Substitutions in an antibody Fv modeled against a Microgenomates carrier domain-containing protein

The target is a carrier domain-containing protein from the Microgenomates group.

Target sequence: MDKKSQIIKRLAEHIGVEPEDIDEDDAFLTDLHMNPMEMSDFVHSLTSLDLDVSHLNLAEIETIADLLEALGAVELS

Starting Fv, with the heavy (HC) and light (LC) chains each numbered sequentially: VH: QVQLQQSGDDLVKPGASVKLSCKASGYTFKYHMIDWIKQRPGQGLEWIGRIKPGYGNTYYNEIFKGKATLTVDISSSTAYIQLSSLSSEDSAVYFCARLEYKKMALDYWGQGTSVTVSS VL: DIQMTQSPASLSASVGETVTITCRTSGDIEGILAWYQQKQGKSPQLLVYNANNLADGVPSRFSGSGSVTQYTLKISSLQPEDFGNYYCQHGFGSPITFGGGTKVEIK

Folding the sequences together gives this model.
């Protein structure tokens, strides 16, 4: 399973949705109803996937696509 | 088809404990939170708490801390509530319900379990 | 904690009438409000989520509206199967709270 898929499945478990119901364009605050504390908790949980989250500026991450790009988890088309 | 099947009604003595079950089917259990709701006879709905099956995290209404304990068994797709130190105020119907997170609403409910506390 | 004030506590109406139930919140819940119907001896059923979205299978005579701290459930052309109890519920933060309920009786 690639890193993008692992991140999406972790998010799905964290918020309690089916992975296929998550859209990369979903905004964490407005579409997924995650406040900054919940967002921070989720991001820190990603360290268990060997992802370095220490560089992230969470204030500039609005959507799942933003997070995936910041973590280098974007697939080539 | 999504279904939440709750355990049968209980008659219990004051001071005892009871453990109620809620078996989920028709969806992937670990991807949906389960809420528990209390309804005393002729009264409204009272939120007890919520559990994230995937992580096991629990969230309680403060008035139920020490009274209710929420757990899950992922392998059987079953949520549980344990009620301790039972008194007459605990006599109620207890519902489990599935949270649809993107709707922030309880879209499927169990049929309810009636707990009656009597000596 | 967000407090939910639901009104009226009960109402009576004839088949074919339009009724309105109001839910007021003690703070802004950002539209994260659901409505449930509970018939006697049954579990609640979801009617409306996010203030104005109908749940699957809910007749179009039901509609929700509102924002910030005031929300409304409207039942147009009341039918015999619509009598029962109605509850609002916010999903904004913890704890989750329900309104006190509205009993709808058919004349």
């Amino acid at each position: 399973m690639d890193k993008k898929s692992q991140i999406i499945k972790r998010l799905a478990e964290h918020i309690g949705v089916e992975p296929e119901d998550i859209d990369e364009d979903d905004a964490f605050l407005t579409d997924l109803h995650m406040n900054p504390m919940e967002m921070s908790d989720f991001v820190h949980s990603l360290t268990s996937l060997d992802l370095d989250v220490s560089h992230l500026n969470l204030a500039e991450i609005e959507t799942i696509a933003d997070l995936l790009e910041a973590l280098g988890a974007v697939e080539l088309s | 088809q999504v279904q939440l099947q709750q355990s049968g009604d209980d008659l219990v003595k004051p001071g005892a404990s009871v453990k109620l079950s809620c078996k989920a089917s028709g969806y992937t259990f670990k991807y949906h939170m389960i809420d528990w709701i209390k309804q005393r006879p002729g009264q409204g709905l009272e939120w007890i708490g919520r559990i994230k099956p995937g992580y096991g995290n629990t969230y309680y209404n403060e008035i139920f801390k020490g009274k209710a304990t929420l757990t899950v068994d992922i392998s059987s797709s079953t949520a549980y509530i344990q009620l301790s130190s039972l008194s007459s105020e605990d006599s109620a119907v207890y519902f489990c319900a599935r949270l649809e997170y993107k709707k922030m609403a309880l879209d499927y409910w169990g049929q309810g379990t009636s707990v009656t506390v009597s000596s | 904690d967000i407090q939910m004030t639901q009104s009226p506590a009960s109402l009576s109406a004839s088949v074919g009438e339009t009724v309105t139930i109001t839910c007021r919140t003690s703070g802004d819940i950002e539209g994260i409000l659901a409505w449930y119907q509970q018939k006697q001896g049954k579990s609640p059923q979801l009617l409306v989520y996010n203030a104005n979205n109908l749940a699957d299978g809910v007749p179009s005579r039901f509609s929700g509206s509102g924002s910030v701290t005031q929300y409304t459930l409207k039942i147009s052309s009341l039918q015999p199967e619509d009598f029962g109890n109605y509850y609002c519920q916010h999903g904004f933060g913890s704890p989750i709270t329900f309104g006190g309920g509205t009993k709808v009786e058919i004349k």

All structures and effects on binding are computational predictions, not measurements.

In comparison to the starting design, the first candidate, HC Tyr31→Arg/Lys52→Arg/Tyr55→Arg/Leu99→Arg, shows a predicted loss of affinity. These arginines span all three HC loops. Although the target is acidic, neither design is reliably placed on it, so contacts cannot explain the loss.

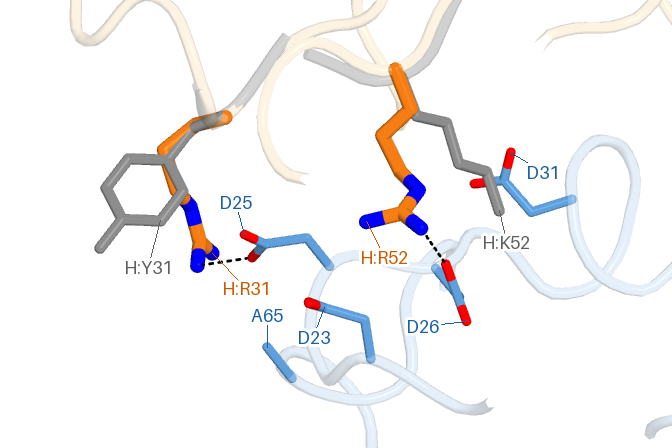
HC Tyr31→Arg/Lys52→Arg near target Asp23, Asp26 and Asp31, with the old binder overlaid on the new pose (old side chains gray, new orange, target blue). These views use one predicted model apiece and draw its polar contacts as dashes; the text counts only contacts that most of the models share.

The modeled complex suggests that HC Met33→Phe/Tyr101→Phe, in CDR-H1 and CDR-H3, leaves binding about the same. The binding mode remains uncertain, and the starting design is kept.

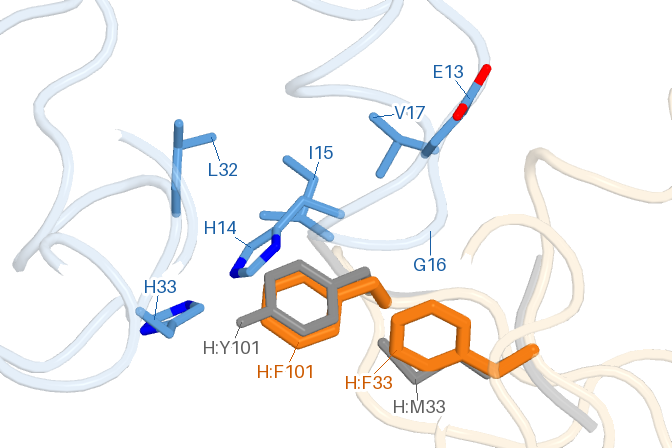
HC Tyr101→Phe/Met33→Phe near target His14, Ile15 and His33.

Following HC Leu99→Phe/Tyr101→Gly, both in CDR-H3, the complex shows greatly improved predicted binding and takes on a defined pose. HC Gly101 forms a backbone-to-backbone hydrogen bond with target Gly16, while HC Phe99 grazes target Ile15 and Gly16. Removing the tyrosine ring may let the main chains approach, though neither substitution is tested alone. This becomes the best design so far.

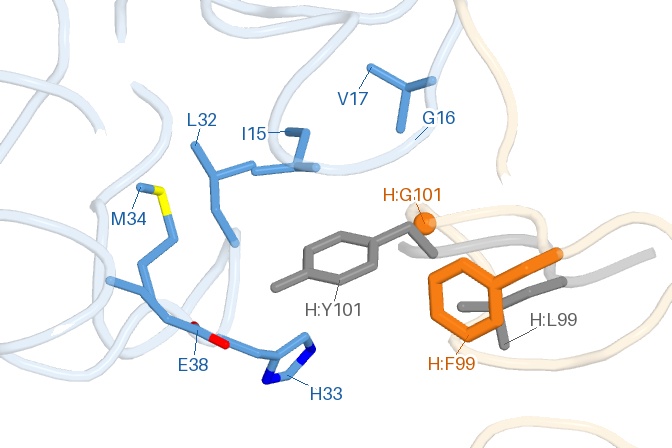
HC Tyr101→Gly/Leu99→Phe near target Ile15, Gly16 and Val17.

Consider HC Tyr31→Asn/Lys52→Gln/Gly54→Asp/Gly101→Arg, which is predicted to worsen binding greatly. Beforehand, HC Tyr31 rests against target Ala12, Glu13 and Pro19 and bonds to the Val17 backbone, while HC Lys52 bonds to the target His14 backbone. Afterward, no reliable pose remains. HC Asp54 may be repelled by target Glu13, which the glycine lay beside.

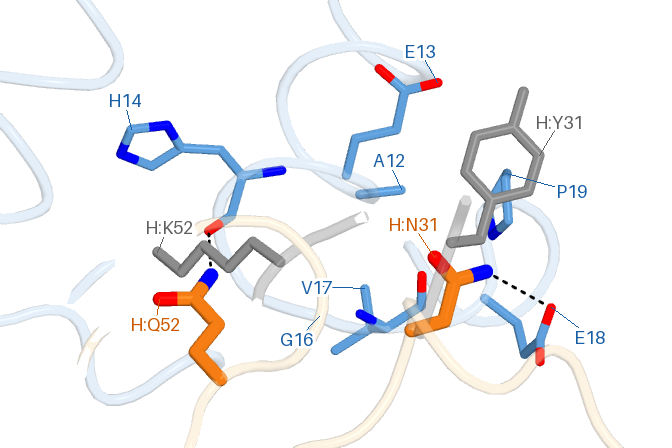
HC Tyr31→Asn/Lys52→Gln near target Glu13, His14 and Pro19.

Relative to the best design so far, the candidate carrying HC Lys30→Arg/LC Ile32→Trp shows lower predicted affinity. HC Arg30 preserves the salt bridge to target Glu13, and LC Trp32, in CDR-L1, adds a hydrogen bond to the existing contact with target His33. HC Lys102 loses contact with target Asp21, but the contacts do not clearly explain the decline.

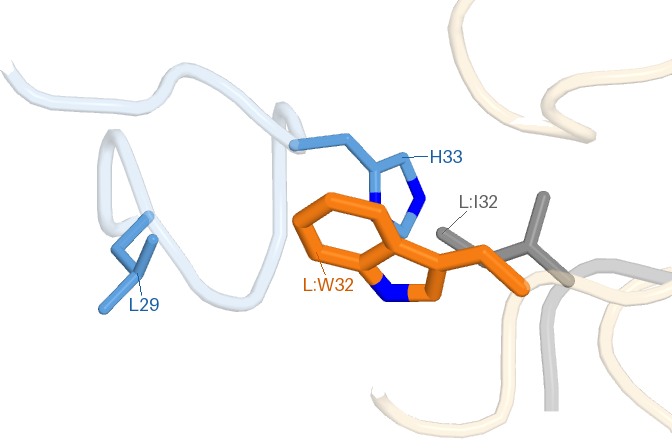
LC Ile32→Trp beside target Leu29 and His33.

Modeling suggests that HC Thr28→Asp/His32→Tyr/Gly101→Tyr/LC Ile32→Ala loosens binding substantially, leaving the pose unresolved. HC His32 had lain along target Gly16, Val17 and Glu18, and LC Ile32 against target His33. Possible causes include an aspartate next to target Glu18 and the return of a ring at HC position 101.

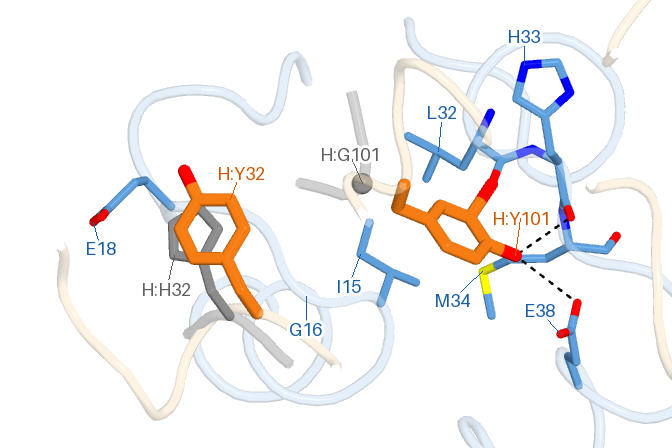
HC Gly101→Tyr/His32→Tyr near target Gly16, Glu18 and His33.

With HC Thr28→Asn/His32→Tyr/Tyr55→Ser/Phe99→Leu, the modeled complex shows impaired binding. HC Asn28 gains a hydrogen bond to target Glu18, and HC Tyr32 keeps the histidine's partners. However, HC Ser55 gives up the tyrosine's contacts with target Arg10, His14 and Ser45, and HC Leu99 no longer reaches target Ile15. The lost coverage may outweigh the new bond.

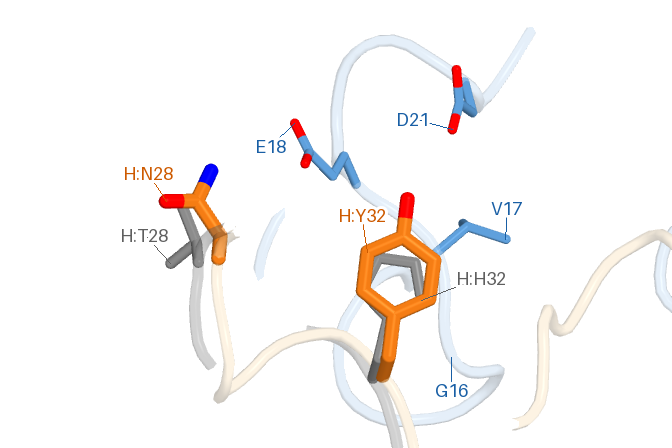
HC His32→Tyr/Thr28→Asn near target Gly16, Val17 and Glu18.

The next candidate, HC Lys30→Arg/Lys52→Val/Gly101→Tyr/Met104→Ile, is expected to bind much more weakly. HC Tyr101 reaches target Ile15, Val17, Leu32 and His33, but the backbone bond to Gly16 disappears. HC Val52, lacking a polar side chain, drops the bond to target His14. New side-chain contacts apparently do not replace these bonds to the target's main chain.

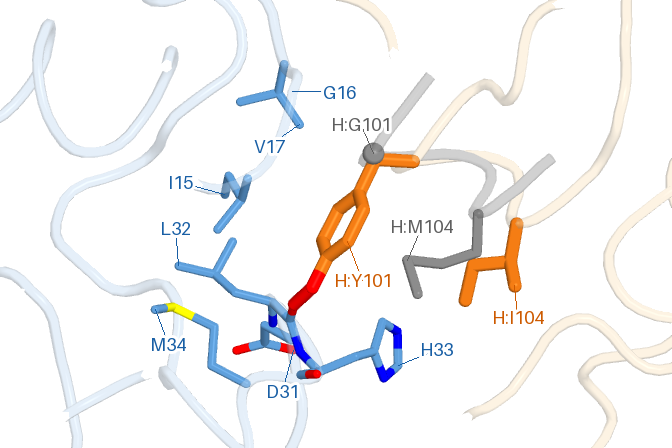
HC Gly101→Tyr/Met104→Ile near target Ile15, Leu32 and His33.

Against the best design so far, HC Tyr27→Met/Lys30→Tyr/Tyr31→Ile/Gly101→Leu gives a large predicted loss of affinity, with no dependable pose. The substitutions remove the charge paired with target Glu13, the ring against target Ala12 and Pro19, and the glycine at target Gly16. Their separate effects cannot be resolved.

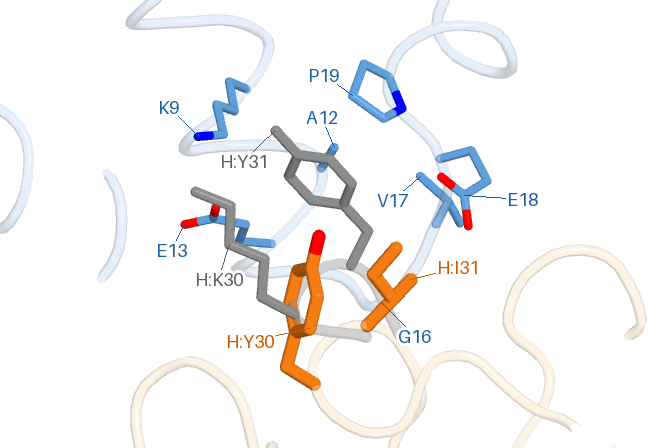
HC Tyr31→Ile/Lys30→Tyr near target Ala12, Glu13 and Pro19.

The model indicates that HC Thr28→Ile/Tyr31→Gly/Gly54→Ala/Phe99→Tyr loosens binding sharply, and placement again becomes uncertain. Three of the original residues touch the target only lightly, whereas HC Tyr31 covers the stretch around target Ala12 and Pro19. Replacing it with flexible glycine is a plausible contributor.

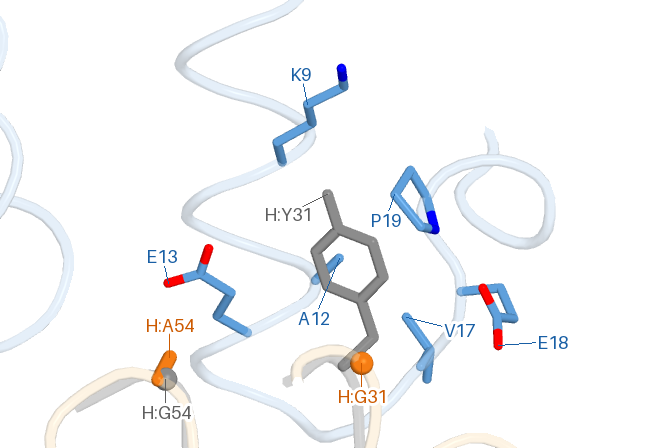
HC Tyr31→Gly/Gly54→Ala overlaid on the earlier design's pose, near target Ala12, Glu13 and Pro19.

Following HC Lys30→Arg/Met33→Leu/Tyr55→Ile/LC Ile32→Trp, predicted binding improves. HC Leu33 extends its contact from target Ile15 to Gly16, and HC Ile55, in CDR-H2, trades target Arg10 and Ser45 for Glu13 while keeping His14. LC Trp32 meets target Leu29 as well as His33, and HC Gly101 now bonds to the backbones of both target Ile15 and Gly16. Since the arginine and tryptophan fared worse without the other two substitutions, the gain seems to depend on one or both aliphatic residues, perhaps through a closer fit. All four are carried forward in the new best design so far.

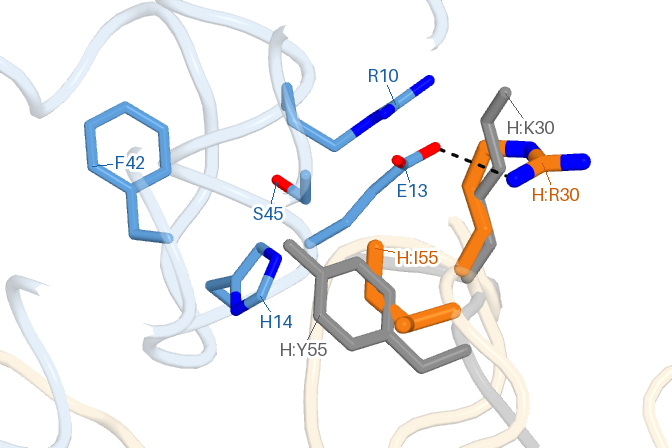
HC Tyr55→Ile/Lys30→Arg near target Arg10, Glu13 and His14.

Consider HC His32→Tyr/Phe99→Gly, which tends to worsen modeled binding. HC Tyr32 bonds to target Glu18 but loses the histidine's backbone bond to Gly16 and its contact with Val17. HC Gly99 no longer touches target Ile15, and acidic HC Glu100 comes near target Asp21. The smaller histidine may fit this loop better.

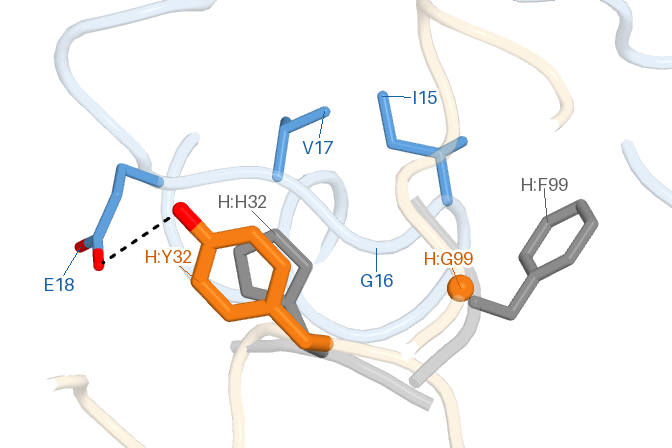
HC His32→Tyr/Phe99→Gly beside target Ile15 through Glu18.

In comparison to the best design so far, the candidate carrying HC Thr28→Ile/Leu33→Ile/Ile55→Phe/LC Gly93→Ala shows a large predicted loss of affinity. HC Ile33 keeps the leucine's partners, and HC Phe55 adds target Arg10 and Ser45. Yet HC Gly101 loses its bond to target Gly16, and HC Tyr31 leaves target Ala12, suggesting that the central fit is disturbed.

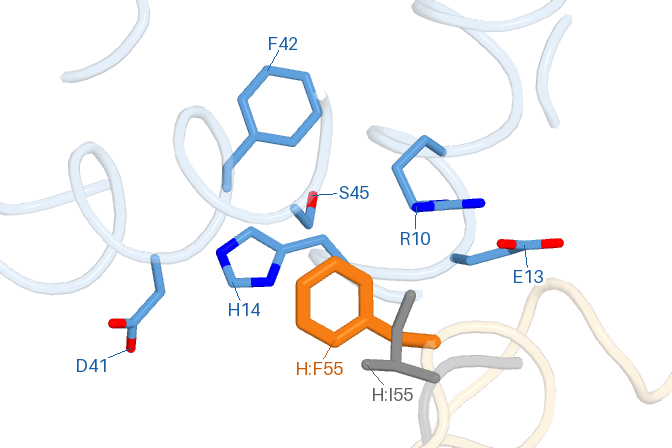
HC Ile55→Phe near target Arg10, Glu13, His14 and Ser45.

The modeled complex suggests that HC Arg30→Thr/Ile55→Asp/Gly101→Arg/LC Gly93→Asp hardly changes binding. The salt bridge to target Glu13 is lost, and neither aspartate makes a steady contact. HC Arg101, however, keeps the Gly16 backbone bond, bonds to the target Ile15 and His33 backbones, and forms a salt bridge with target Glu38. This long, flexible side chain may offset the losses. The candidate is not carried forward.

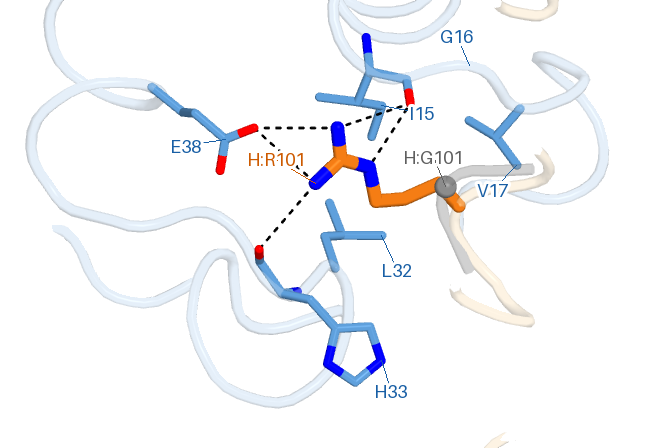
HC Gly101→Arg near target Gly16, His33 and Glu38.

After HC Arg30→Lys/Leu33→Asn/Ile55→Arg/Met104→Ile, predicted binding is severely impaired and no clear pose emerges. Lysine paired with target Glu13 in earlier designs, so it is an unlikely cause. More plausibly, polar residues at HC positions 33 and 55 sit poorly against target Ile15 and His14, or HC Ile104 fits target His33 less well than methionine.

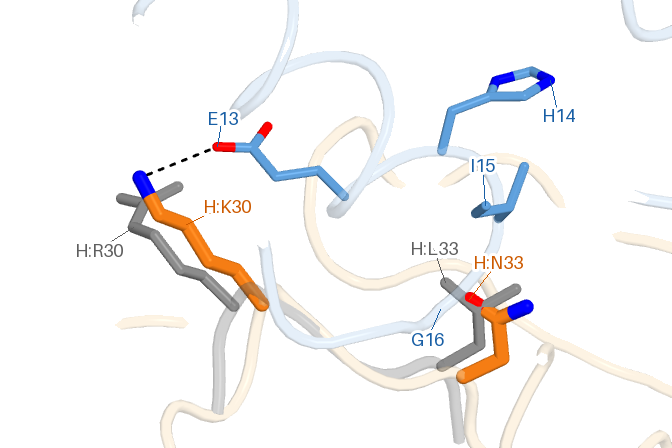
HC Leu33→Asn/Arg30→Lys beside target Glu13 through Gly16.

Next is HC Lys52→Ala/LC Ser94→Phe, which is expected to worsen binding. HC Ala52 loses the lysine's contact and backbone bond with target His14, and HC Lys102 loses a bond to target His33. LC position 94, in CDR-L3, has no steady partner before or after, so the missing lysine is the likelier cause.

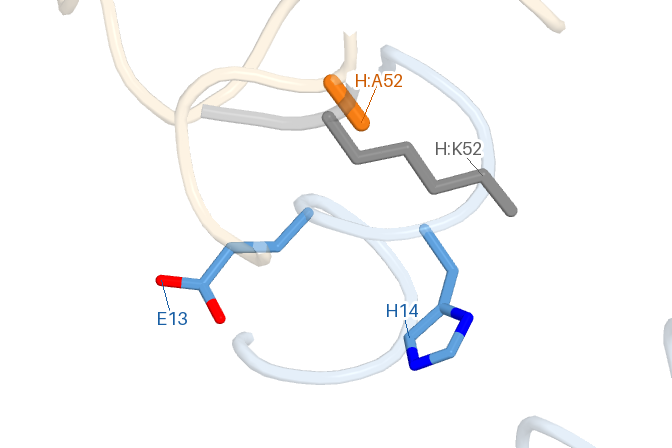
HC Lys52→Ala beside target Glu13 and His14.

Compared with the best design so far, HC Tyr31→Asn/Tyr59→Phe/Phe99→Tyr/LC Trp32→Ala shows little change in predicted affinity. HC Asn31 gives up target Lys9, Ala12 and Glu13, but retains Pro19 and the Val17 backbone bond and adds a hydrogen bond to Glu18. LC Ala32 loses target Leu29 and His33. The new bond may compensate, or the tryptophan may contribute little. These substitutions are not retained.

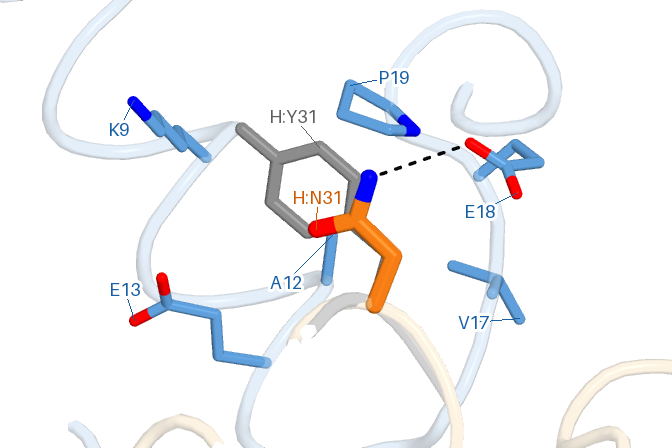
HC Tyr31→Asn near target Val17, Glu18 and Pro19.

Modeling suggests that HC Leu33→His/Phe99→Gly/Gly101→Ile/Met104→Ile loosens binding considerably. HC His33 bonds to the target Ile15 backbone, but HC Ile101, though touching target Ile15 and His33, loses both of the glycine's backbone bonds. HC His32 also leaves target Gly16 and Val17. The branched isoleucine may hold the main chains apart.

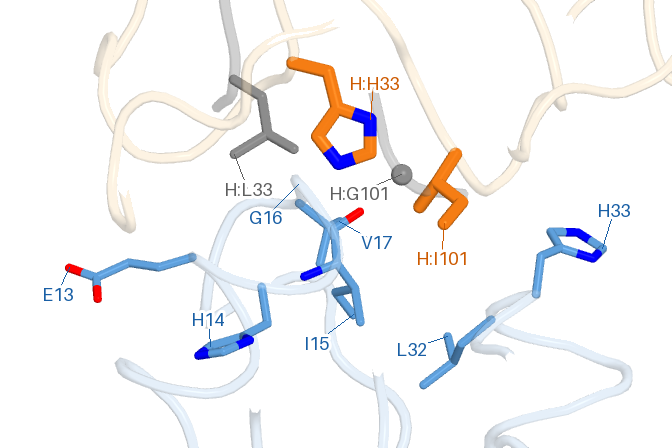
HC Gly101→Ile/Leu33→His near target Ile15, Gly16 and His33.

The best design overall carries HC Lys30→Arg/Met33→Leu/Tyr55→Ile/Leu99→Phe/Tyr101→Gly/LC Ile32→Trp. It has a confidently modeled interface and is predicted to bind far better than the starting design.

Final sequence: VH: QVQLQQSGDDLVKPGASVKLSCKASGYTFRYHLIDWIKQRPGQGLEWIGRIKPGIGNTYYNEIFKGKATLTVDISSSTAYIQLSSLSSEDSAVYFCARFEGKKMALDYWGQGTSVTVSS VL: DIQMTQSPASLSASVGETVTITCRTSGDIEGWLAWYQQKQGKSPQLLVYNANNLADGVPSRFSGSGSVTQYTLKISSLQPEDFGNYYCQHGFGSPITFGGGTKVEIK

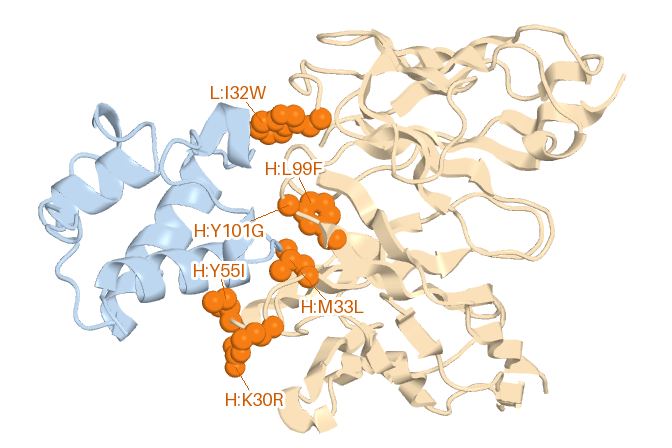
The final complex, with the target pale blue, the binder pale orange and side chains that differ from the start as orange spheres.

The predictions favor a binder that hydrogen-bonds to the target's main chain from His14 to Val17. HC position 101 needs to preserve the bond to target Gly16, as glycine does and arginine can. HC Lys52 bonds to target His14, HC His32 to Gly16, and HC Tyr31 to Val17, with asparagine tolerated at HC position 31 in one combination.

Around this core, the models favor aliphatic HC Leu33 and Ile55 against target Ile15 and His14, and an aromatic residue at HC position 99. A basic residue at HC position 30 pairs with target Glu13, while HC Lys102, never varied, pairs with target Asp26. HC Met104 and LC Trp32 cover target His33, although the tryptophan appears replaceable. The predictions disfavor ring-bearing or bulky aliphatic residues at HC position 101, removing HC Lys52, and tyrosine at HC position 32, with the caveat that each was tested alongside other substitutions. Extra side-chain contacts are not favored when they cost the central backbone bonds.